# Mutating a nanobody against a lumazine-binding protein from Rhodobacterales

The target was a Rhodobacterales lumazine-binding protein, or one domain of it: MRTSDDIAIRETIDRYVEGMRTADVALLRSAFHEHANMFGDFGDELMAAPIETLFDWASAELEPGATGADHRVEIGDIEIAGGVALARVHERGFFGGNAREFLTLVRSDEGWRISSKSWATVG

The starting nanobody was: QVQLQESGGGLVQPGGSLRLSCAASGFNFSKSFMNWVRQAPEKGLEWVSAIFGNGDLTYYKDSVKGRFTVSRDNAKNTLYLQMNSLKPEDAAQYYCAKSNFFFRFNILYRGQGTQVTVSS

Here is the predicted structure of the unmutated complex.
Amino acid sequence: MRTSDDIAIRETIDRYVEGMRTADVALLRSAFHEHANMFGDFGDELMAAPIETLFDWASAELEPGATGADHRVEIGDIEIAGGVALARVHERGFFGGNAREFLTLVRSDEGWRISSKSWATVG
Amino acid sequence: QVQLQESGGGLVQPGGSLRLSCAASGFNFSKSFMNWVRQAPEKGLEWVSAIFGNGDLTYYKDSVKGRFTVSRDNAKNTLYLQMNSLKPEDAAQYYCAKSNFFFRFNILYRGQGTQVTVSS
């Protein structure tokens, strides 16, 4: 029962995941809109940065397989409204921990791209 | 291999200042996300501050914001923490730490630490 947009959005999120797993920064970058941002919940402080910060970190520090052999990603239902979308993502075994992520996506000339990534570590 | 060595701790009075240093080797320090963490007796590890590789972004625990300044000198592979207006609550063993970008308490490497004692 998935639309063509639902499938394309899941493929975009899969490019983020594969980019992280393989330390392929070009693939990772291809999942995001050029003006994308990210917000990370550190508990007592919020990290807020342009997505380029993730790519800079990945190019410097990420190694293939570093996300962990048990890294599993669950993409929840995707809510689509025209050219924008919302996705809930759970990353388990992600660097030995668990993360809950809320993504927004936009349709662009290059296909669907993540426009905002908000995440928090969960227990 | 990765080595981190903290220094600069000591005994100060409340309201005093200290500057901690952390010498790093064995990895690409200039691109690394780095942290200061601390541990007081009978307490768990507490995150204090973080800085990205080029120093553009810095983050602080609320209780130290405005009093502590994290910085780095990438040419010297050294991380710093300037601590001003020290309070008794700041007394702890301080560690510089290389941690995962997403999980600041998932410490990959840290040094042996340097002790900060604040007493009247």
């Amino acid at each position: 029962m998935r639309t063509s947009d639902d499938i394309a959005i899941r493929e975009t999120i899969d490019r983020y995941v594969e980019g992280m797993r393989t330390a392929d920064v070009a693939l990772l970058r291809s999942a995001f809109h050029e003006h994308a941002n990210m917000f990370g919940d550190f508990g007592d402080e919020l990290m807020a940065a342009p997505i380029e910060t993730l790519f800079d970190w990945a190019s410097a520090e990420l190694e293939p397989g570093a996300t962990g052999a048990d890294h599993r990603v669950e993409i929840g239902d995707i809510e689509i409204a025209g050219g924008v979308a919302l996705a809930r993502v759970h990353e388990r075994g992600f660097f030995g921990g668990n993360a809950r992520e809320f993504l927004t996506l936009v349709r662009s000339d290059e296909g669907w791209r993540i426009s905002s990534k908000s995440w928090a570590t969960v227990g | 291999q990765v080595q981190l060595q903290e220094s600069g701790g000591g005994l100060v009075q409340p309201g005093g200042s200290l500057r901690l240093s952390c010498a790093a080797s064995g990895f690409n320090f200039s691109k690394s996300f780095m942290n200061w963490v601390r541990q007081a007796p009978e307490k768990g590890l507490e995150w204090v501050s973080a800085i990205f590789g080029n120093g553009d972004l810095t983050y602080y625990k609320d209780s130290v914001k405005g009093r502590f300044t994290v910085s780095r000198d990438n040419a010297k592979n050294t991380l710093y923490l300037q601590m001003n207006s020290l309070k008794p609550e700041d007394a702890a063993q301080y560690y510089c730490a290389k941690s995962n970008f997403f999980f600041r308490f998932n410490i990959l490497y840290r040094g042996q630490g340097t002790q900060v004692t604040v007493s009247s």

All structures and binding outcomes here were computed, not measured.

## Asn106Glu

Where Asn106Glu was made, predicted affinity was roughly preserved. In the binder's CDR3 loop, Asn106 had hydrogen-bonded to the backbone of target Phe95, whereas glutamate only grazed that residue, suggesting the bond contributed little. The starting design remained the incumbent, the best so far.

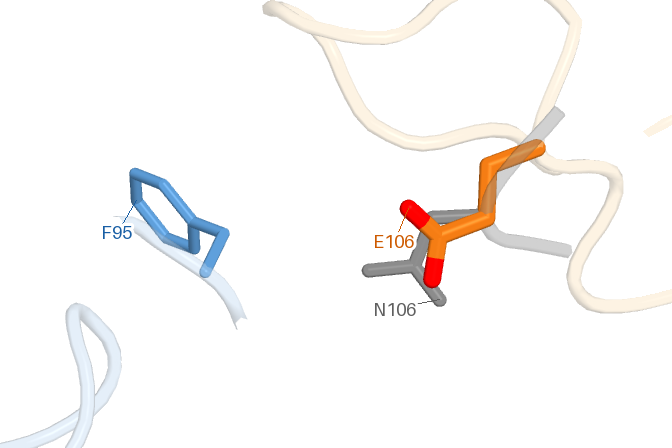
Asn106Glu beside target Phe95, with the old side chain gray, the new one orange and the target blue. These views use one predicted model apiece and draw its polar contacts as dashes; only those that persist from model to model count as bonds in the text.

## Asn100His and Asn106Arg

Against the incumbent, the Asn100His and Asn106Arg mutant was predicted to bind tighter. Both CDR3 positions kept their roles: 100 rested against target Phe95, and 106 bonded to its backbone. Elsewhere, binder Phe33 and Phe52 gained packing against target Met47 and Asp56, respectively, which may have helped. Both mutations were carried forward.

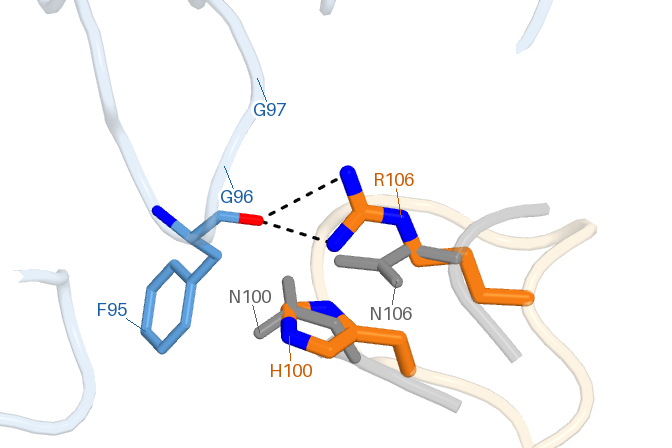
Asn100His and Asn106Arg with target Phe95, Gly96 and Gly97.

## Gly53His, Tyr59Arg and Phe101Ile

After Gly53His, Tyr59Arg and Phe101Ile, computed affinity was far lower. Binder Gly53 had made no lasting contact, but Tyr59 and Phe101 had both leaned on target Met47. The mutant could not be placed reliably, so lost aromatic packing was only a possible cause.

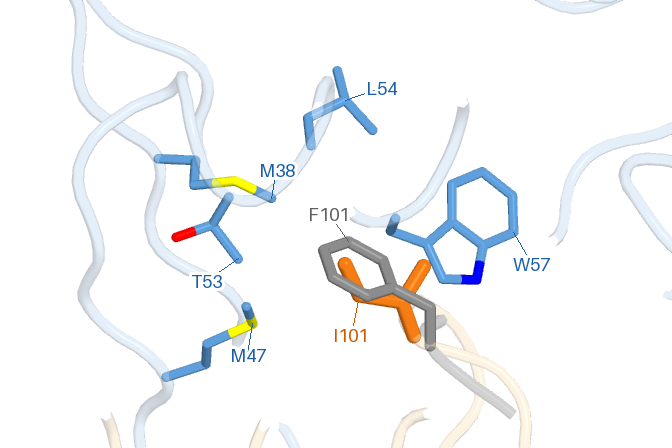
Phe101Ile with target Met38, Met47 and Trp57.

## Lys31Arg, Phe52Met and Phe103Tyr

With the incumbent as the baseline, Lys31Arg, Phe52Met and Phe103Tyr greatly raised predicted affinity. In CDR1, Arg31 kept lysine's contact with target Ala60 and added hydrogen bonds to the backbone of Ser59 and Ala60. In CDR2, Met52 reached target Trp57 as well as Thr53 and Asp56.

In CDR3, Tyr103 preserved the ring's packing and bonded to the backbone of target Phe94 and Asn98, plausibly through its new hydroxyl. All three mutations joined the incumbent.

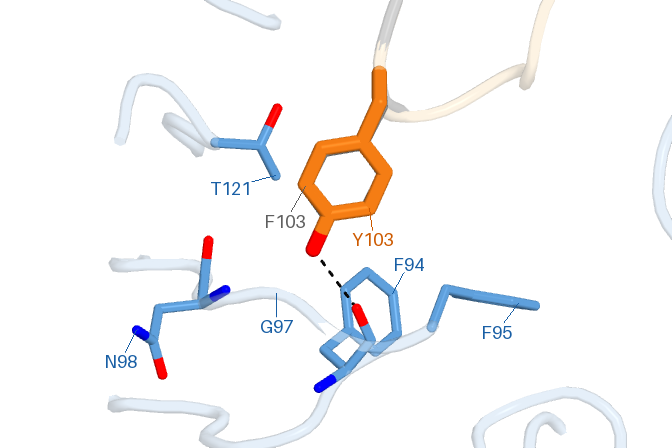
Phe103Tyr with target Phe94, Phe95, Gly97, Asn98 and Thr121.

## Tyr59Trp

Tyr59Trp was expected to leave the nanobody binding much more tightly. This CDR2 tyrosine had touched target Ala49 and hydrogen-bonded to Thr53. Tryptophan instead lay against target Met47 and Thr53 and bonded to the Ala48 backbone. Its larger ring, with an NH donor, seemed to suit a nonpolar patch bordered by backbone. The mutation was kept.

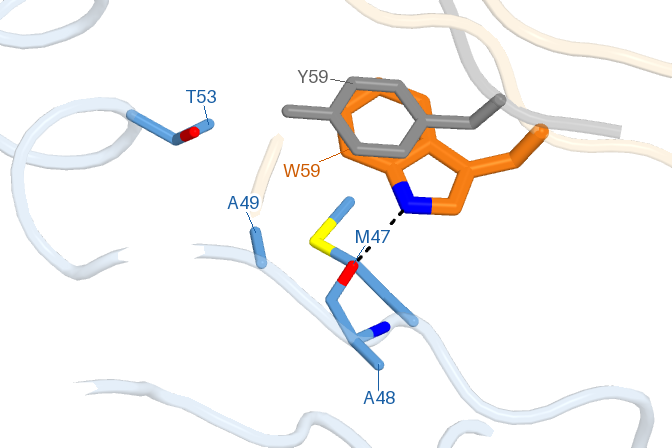
Tyr59Trp with target Met47, Ala48, Ala49 and Thr53.

## Phe101Val, Phe102Leu and Tyr103Leu

Phe101Val, Phe102Leu and Tyr103Leu left a far weaker predicted binder. The three CDR3 rings had covered a hydrophobic surface including target Met38, Trp57, Phe94 and Trp119. Smaller aliphatic side chains perhaps could not fill that space, though no trustworthy pose emerged to show it.

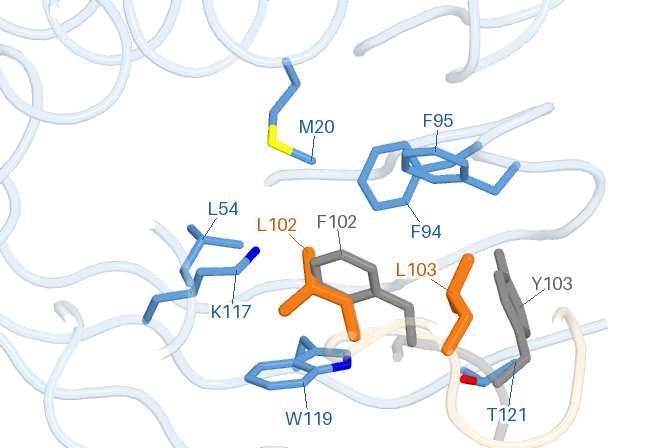
Phe102Leu and Tyr103Leu with target Phe94, Phe95 and Trp119.

## Trp59Val, His100Glu and Phe102Met

Where Trp59Val, His100Glu and Phe102Met were made, modelled affinity fell steeply. Binder Val59 lost tryptophan's packing and hydrogen bond, and Met102 retained only target Trp57 from a broad hydrophobic cluster. Binder Glu100 still met target Phe95. The pose shifted, possibly because two large anchors had gone together.

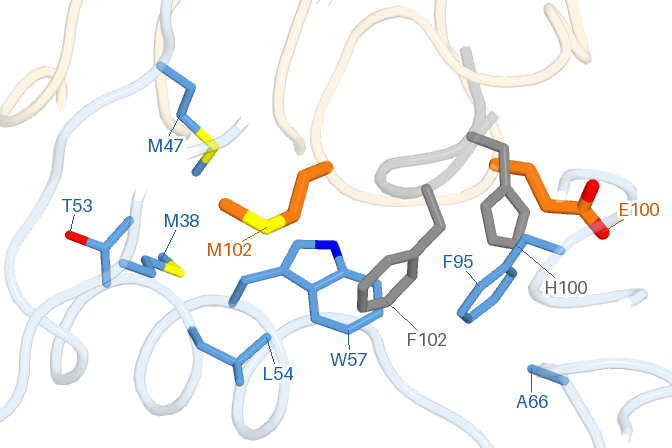
Phe102Met and His100Glu near target Trp57 and Phe95, with the old binder laid onto the new pose.

## His100Tyr and Phe101Ile

Compared with the incumbent, the His100Tyr and Phe101Ile mutant was predicted to bind far more weakly. Binder His100 had contacted target Phe95, while Phe101 had spanned target Met38, Met47, Thr53 and Trp57. The new structure was too uncertain to reveal what replaced those contacts.

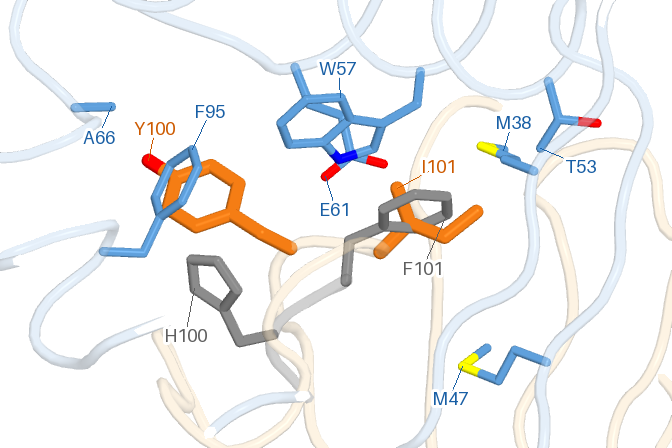
His100Tyr and Phe101Ile with target Met47, Trp57 and Phe95.

## Phe33Trp and Phe102Tyr

After Phe33Trp and Phe102Tyr, predicted affinity was lower. In CDR1, Trp33 traded target Met47 for Thr53, Trp57 and a hydrogen bond to Asp56. Binder Tyr102 gained a bond to target Lys117 but lost Leu54. A hydroxyl in hydrophobic surroundings, or repacking around the bulkier tryptophan, may have outweighed the added bonds.

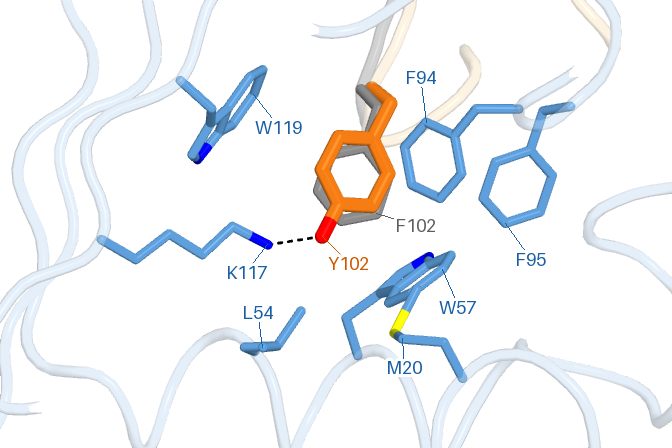
Phe102Tyr with target Leu54, Trp57, Lys117 and Trp119.

## Leu57Phe and Arg106Gly

Relative to the incumbent, Leu57Phe and Arg106Gly lowered computed affinity. In CDR2, Phe57 added target Pro50 to leucine's contacts with Ala49 and Thr53, while binder Gly106 gave up the bond to target Phe95. Glycine might have loosened CDR3, but neither mutation was tested alone.

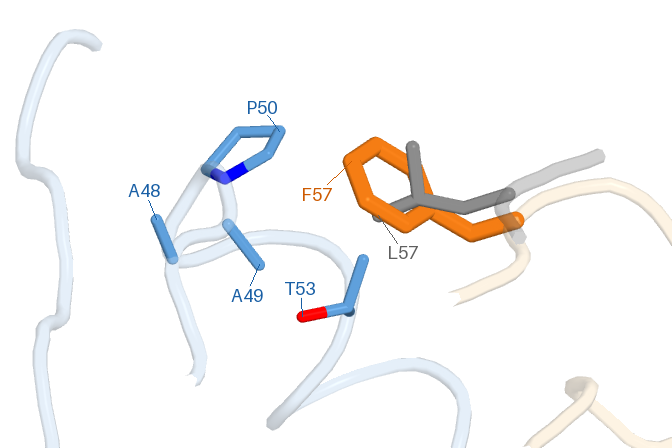
Leu57Phe with target Ala49, Pro50 and Thr53.

## Phe33Ser and Tyr103Val

Phe33Ser and Tyr103Val were expected to leave the nanobody binding much less tightly. Binder Ser33 exchanged packing against target Met47 for another hydrogen bond to Glu61. Binder Val103 lost both bonds to the target backbone and touched only target Thr121. New polar contacts apparently could not replace two rings.

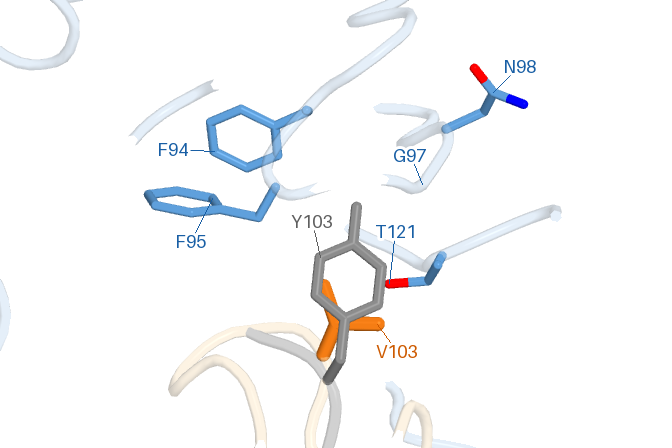
Tyr103Val with target Phe94, Asn98 and Thr121.

## His100Ala and Tyr103Thr

His100Ala and Tyr103Thr left the nanobody a much weaker binder in the prediction. Its Ala100 scarcely reached target Phe95, and its Thr103 abandoned tyrosine's site for target Phe42 as the pose moved. Threonine has a hydroxyl too, but presumably lacked the reach to make the same bonds.

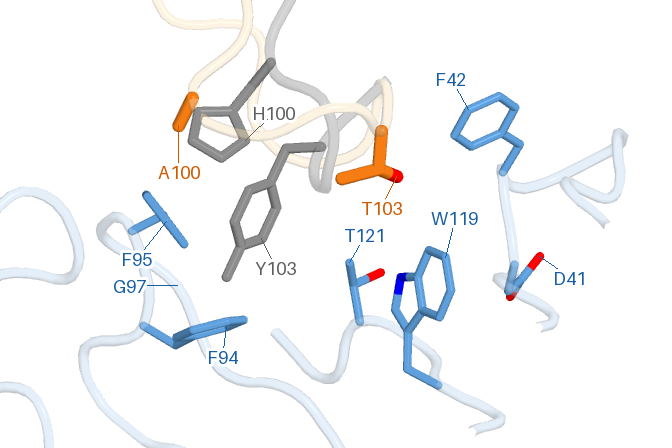
His100Ala and Tyr103Thr with target Phe42, Phe94 and Phe95.

## Phe101Ile

Where Phe101Ile was made alone, predicted affinity dropped sharply. Isoleucine held on to target Met47 and Trp57 but lost Met38 and Thr53, and binder Phe102 and Arg104 each lost a hydrogen bond. Hydrophobicity seemed insufficient without the broad, flat ring. This mutation may also have accounted for the losses in both earlier mutants that carried it.

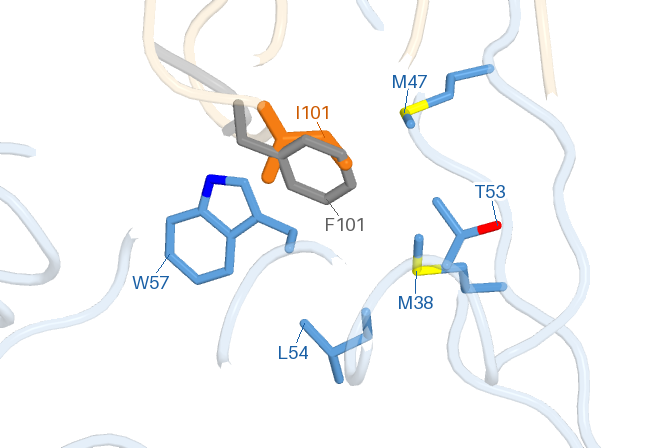
Phe101Ile with target Met38, Met47, Thr53 and Trp57.

## Phe33Ser, Met52Phe and Tyr103Val

Set against the incumbent, the Phe33Ser, Met52Phe and Tyr103Val mutant was computed to bind far more weakly. Binder Ser33 again lost target Met47, and Val103 kept only target Thr121. Binder Phe52 contacted target Asp56 in place of Thr53 while retaining Trp57. Adding a ring there evidently did not offset removing two elsewhere.

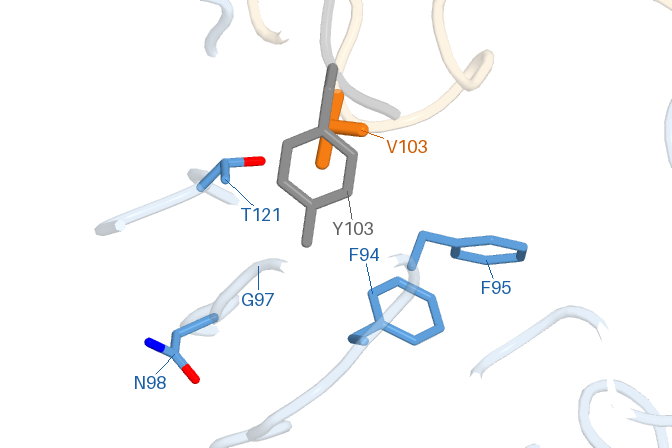
Tyr103Val with target Phe94, Gly97, Asn98 and Thr121.

## Met52Phe

After Met52Phe alone, modelled affinity was far lower. The restored phenylalanine kept target Thr53 and Trp57 and added Asp56, so its own contacts did not explain the drop. However, binder Arg31 lost its bond to target Ala60, and binder Lys61 its salt bridge to target Glu45. Flexible methionine may have let the surrounding interface settle better.

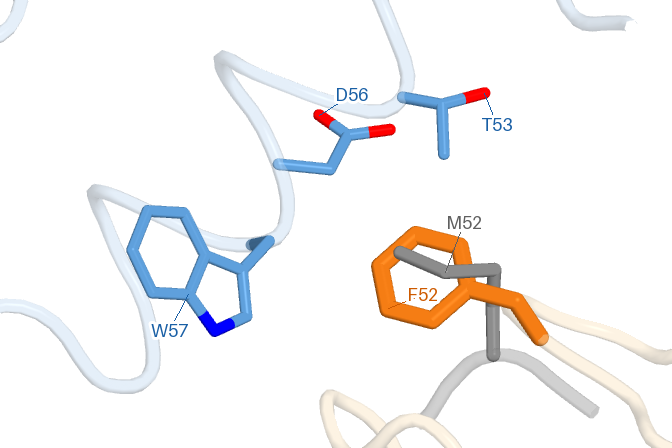
Met52Phe with target Thr53, Asp56 and Trp57.

## Phe33Ser, Phe101Ile and Phe105Gly

With the incumbent as the baseline, Phe33Ser, Phe101Ile and Phe105Gly greatly lowered predicted affinity. Binder Ser33 lost target Met47, Ile101 moved over to target Phe94 and Phe95, and Gly105 forfeited packing against target Asp44. Phe101Ile had been costly by itself, so the other mutations' share remained unclear.

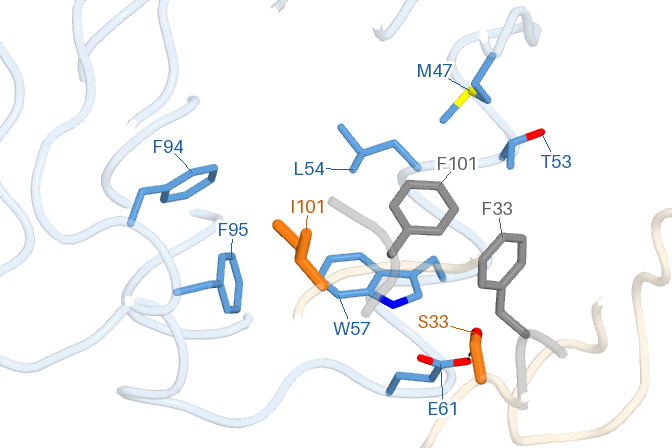
Phe101Ile and Phe33Ser with target Met47, Glu61, Phe94 and Phe95.

## Ser32Gly

Ser32Gly was predicted to leave the nanobody binding much less tightly. Serine and glycine at this CDR1 position both merely brushed target Glu61, so direct contacts offered no explanation. Binder Phe33 lost target Met47, and binder Asp62 lost target Glu45, hinting that a more flexible loop had unsettled the fit.

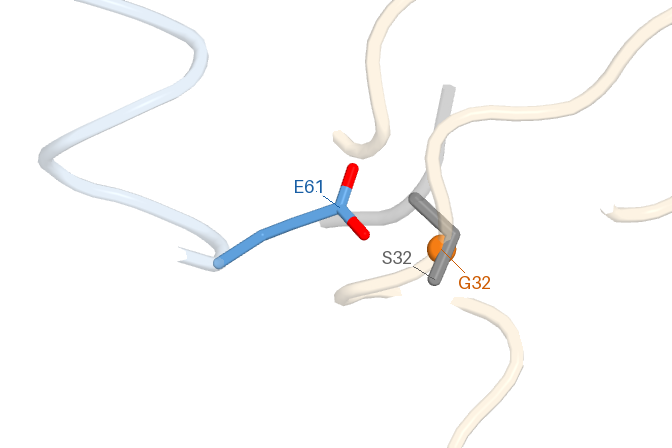
Ser32Gly beside target Glu61.

## The final design

The best design was the incumbent established by Tyr59Trp, which also carried Lys31Arg, Phe52Met, Asn100His, Phe103Tyr and Asn106Arg. It was predicted to bind far more tightly than the starting nanobody, with a confidently modelled interface.

Its sequence was: QVQLQESGGGLVQPGGSLRLSCAASGFNFSRSFMNWVRQAPEKGLEWVSAIMGNGDLTWYKDSVKGRFTVSRDNAKNTLYLQMNSLKPEDAAQYYCAKSHFFYRFRILYRGQGTQVTVSS

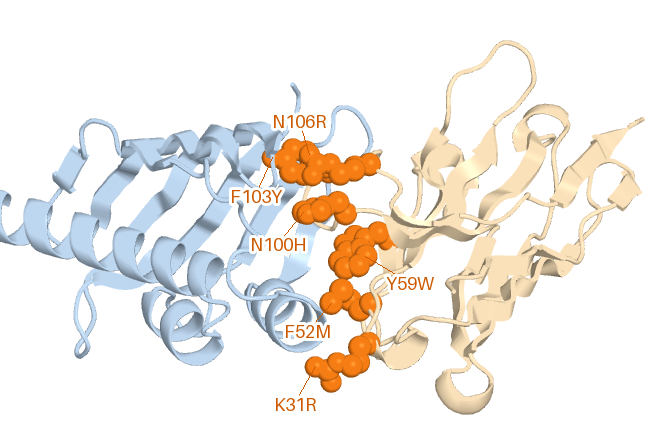
The final complex, with the target pale blue, the binder pale orange and the mutated side chains as orange spheres.

## What this target wanted

The predictions favored an aromatic CDR3 core: binder Phe101 across target Met38, Met47, Thr53 and Trp57, Phe102 in the hydrophobic cluster around target Trp119, and Tyr103 bonding to the target backbone. In CDR2, they favored flexible Met52 and broad, hydrogen-bonding Trp59. Single mutations supported the choices at binder positions 52, 59 and 101, while evidence for 102 and 103 came only from combinations.

Around that core, the favored binder placed Phe33 against target Met47 and His100 against target Phe95, with its Arg31 and Arg106 bonding to the target backbone. Its Lys61, Lys98 and Arg104, never varied, formed salt bridges with target Glu45, Glu61 and Asp44, respectively.

The predictions argued against shrinking the core rings, restoring phenylalanine at binder position 52 or putting glycine at 32. Extra hydrogen bonds did not guarantee a gain, and looked most useful when the hydrophobic packing stayed in place.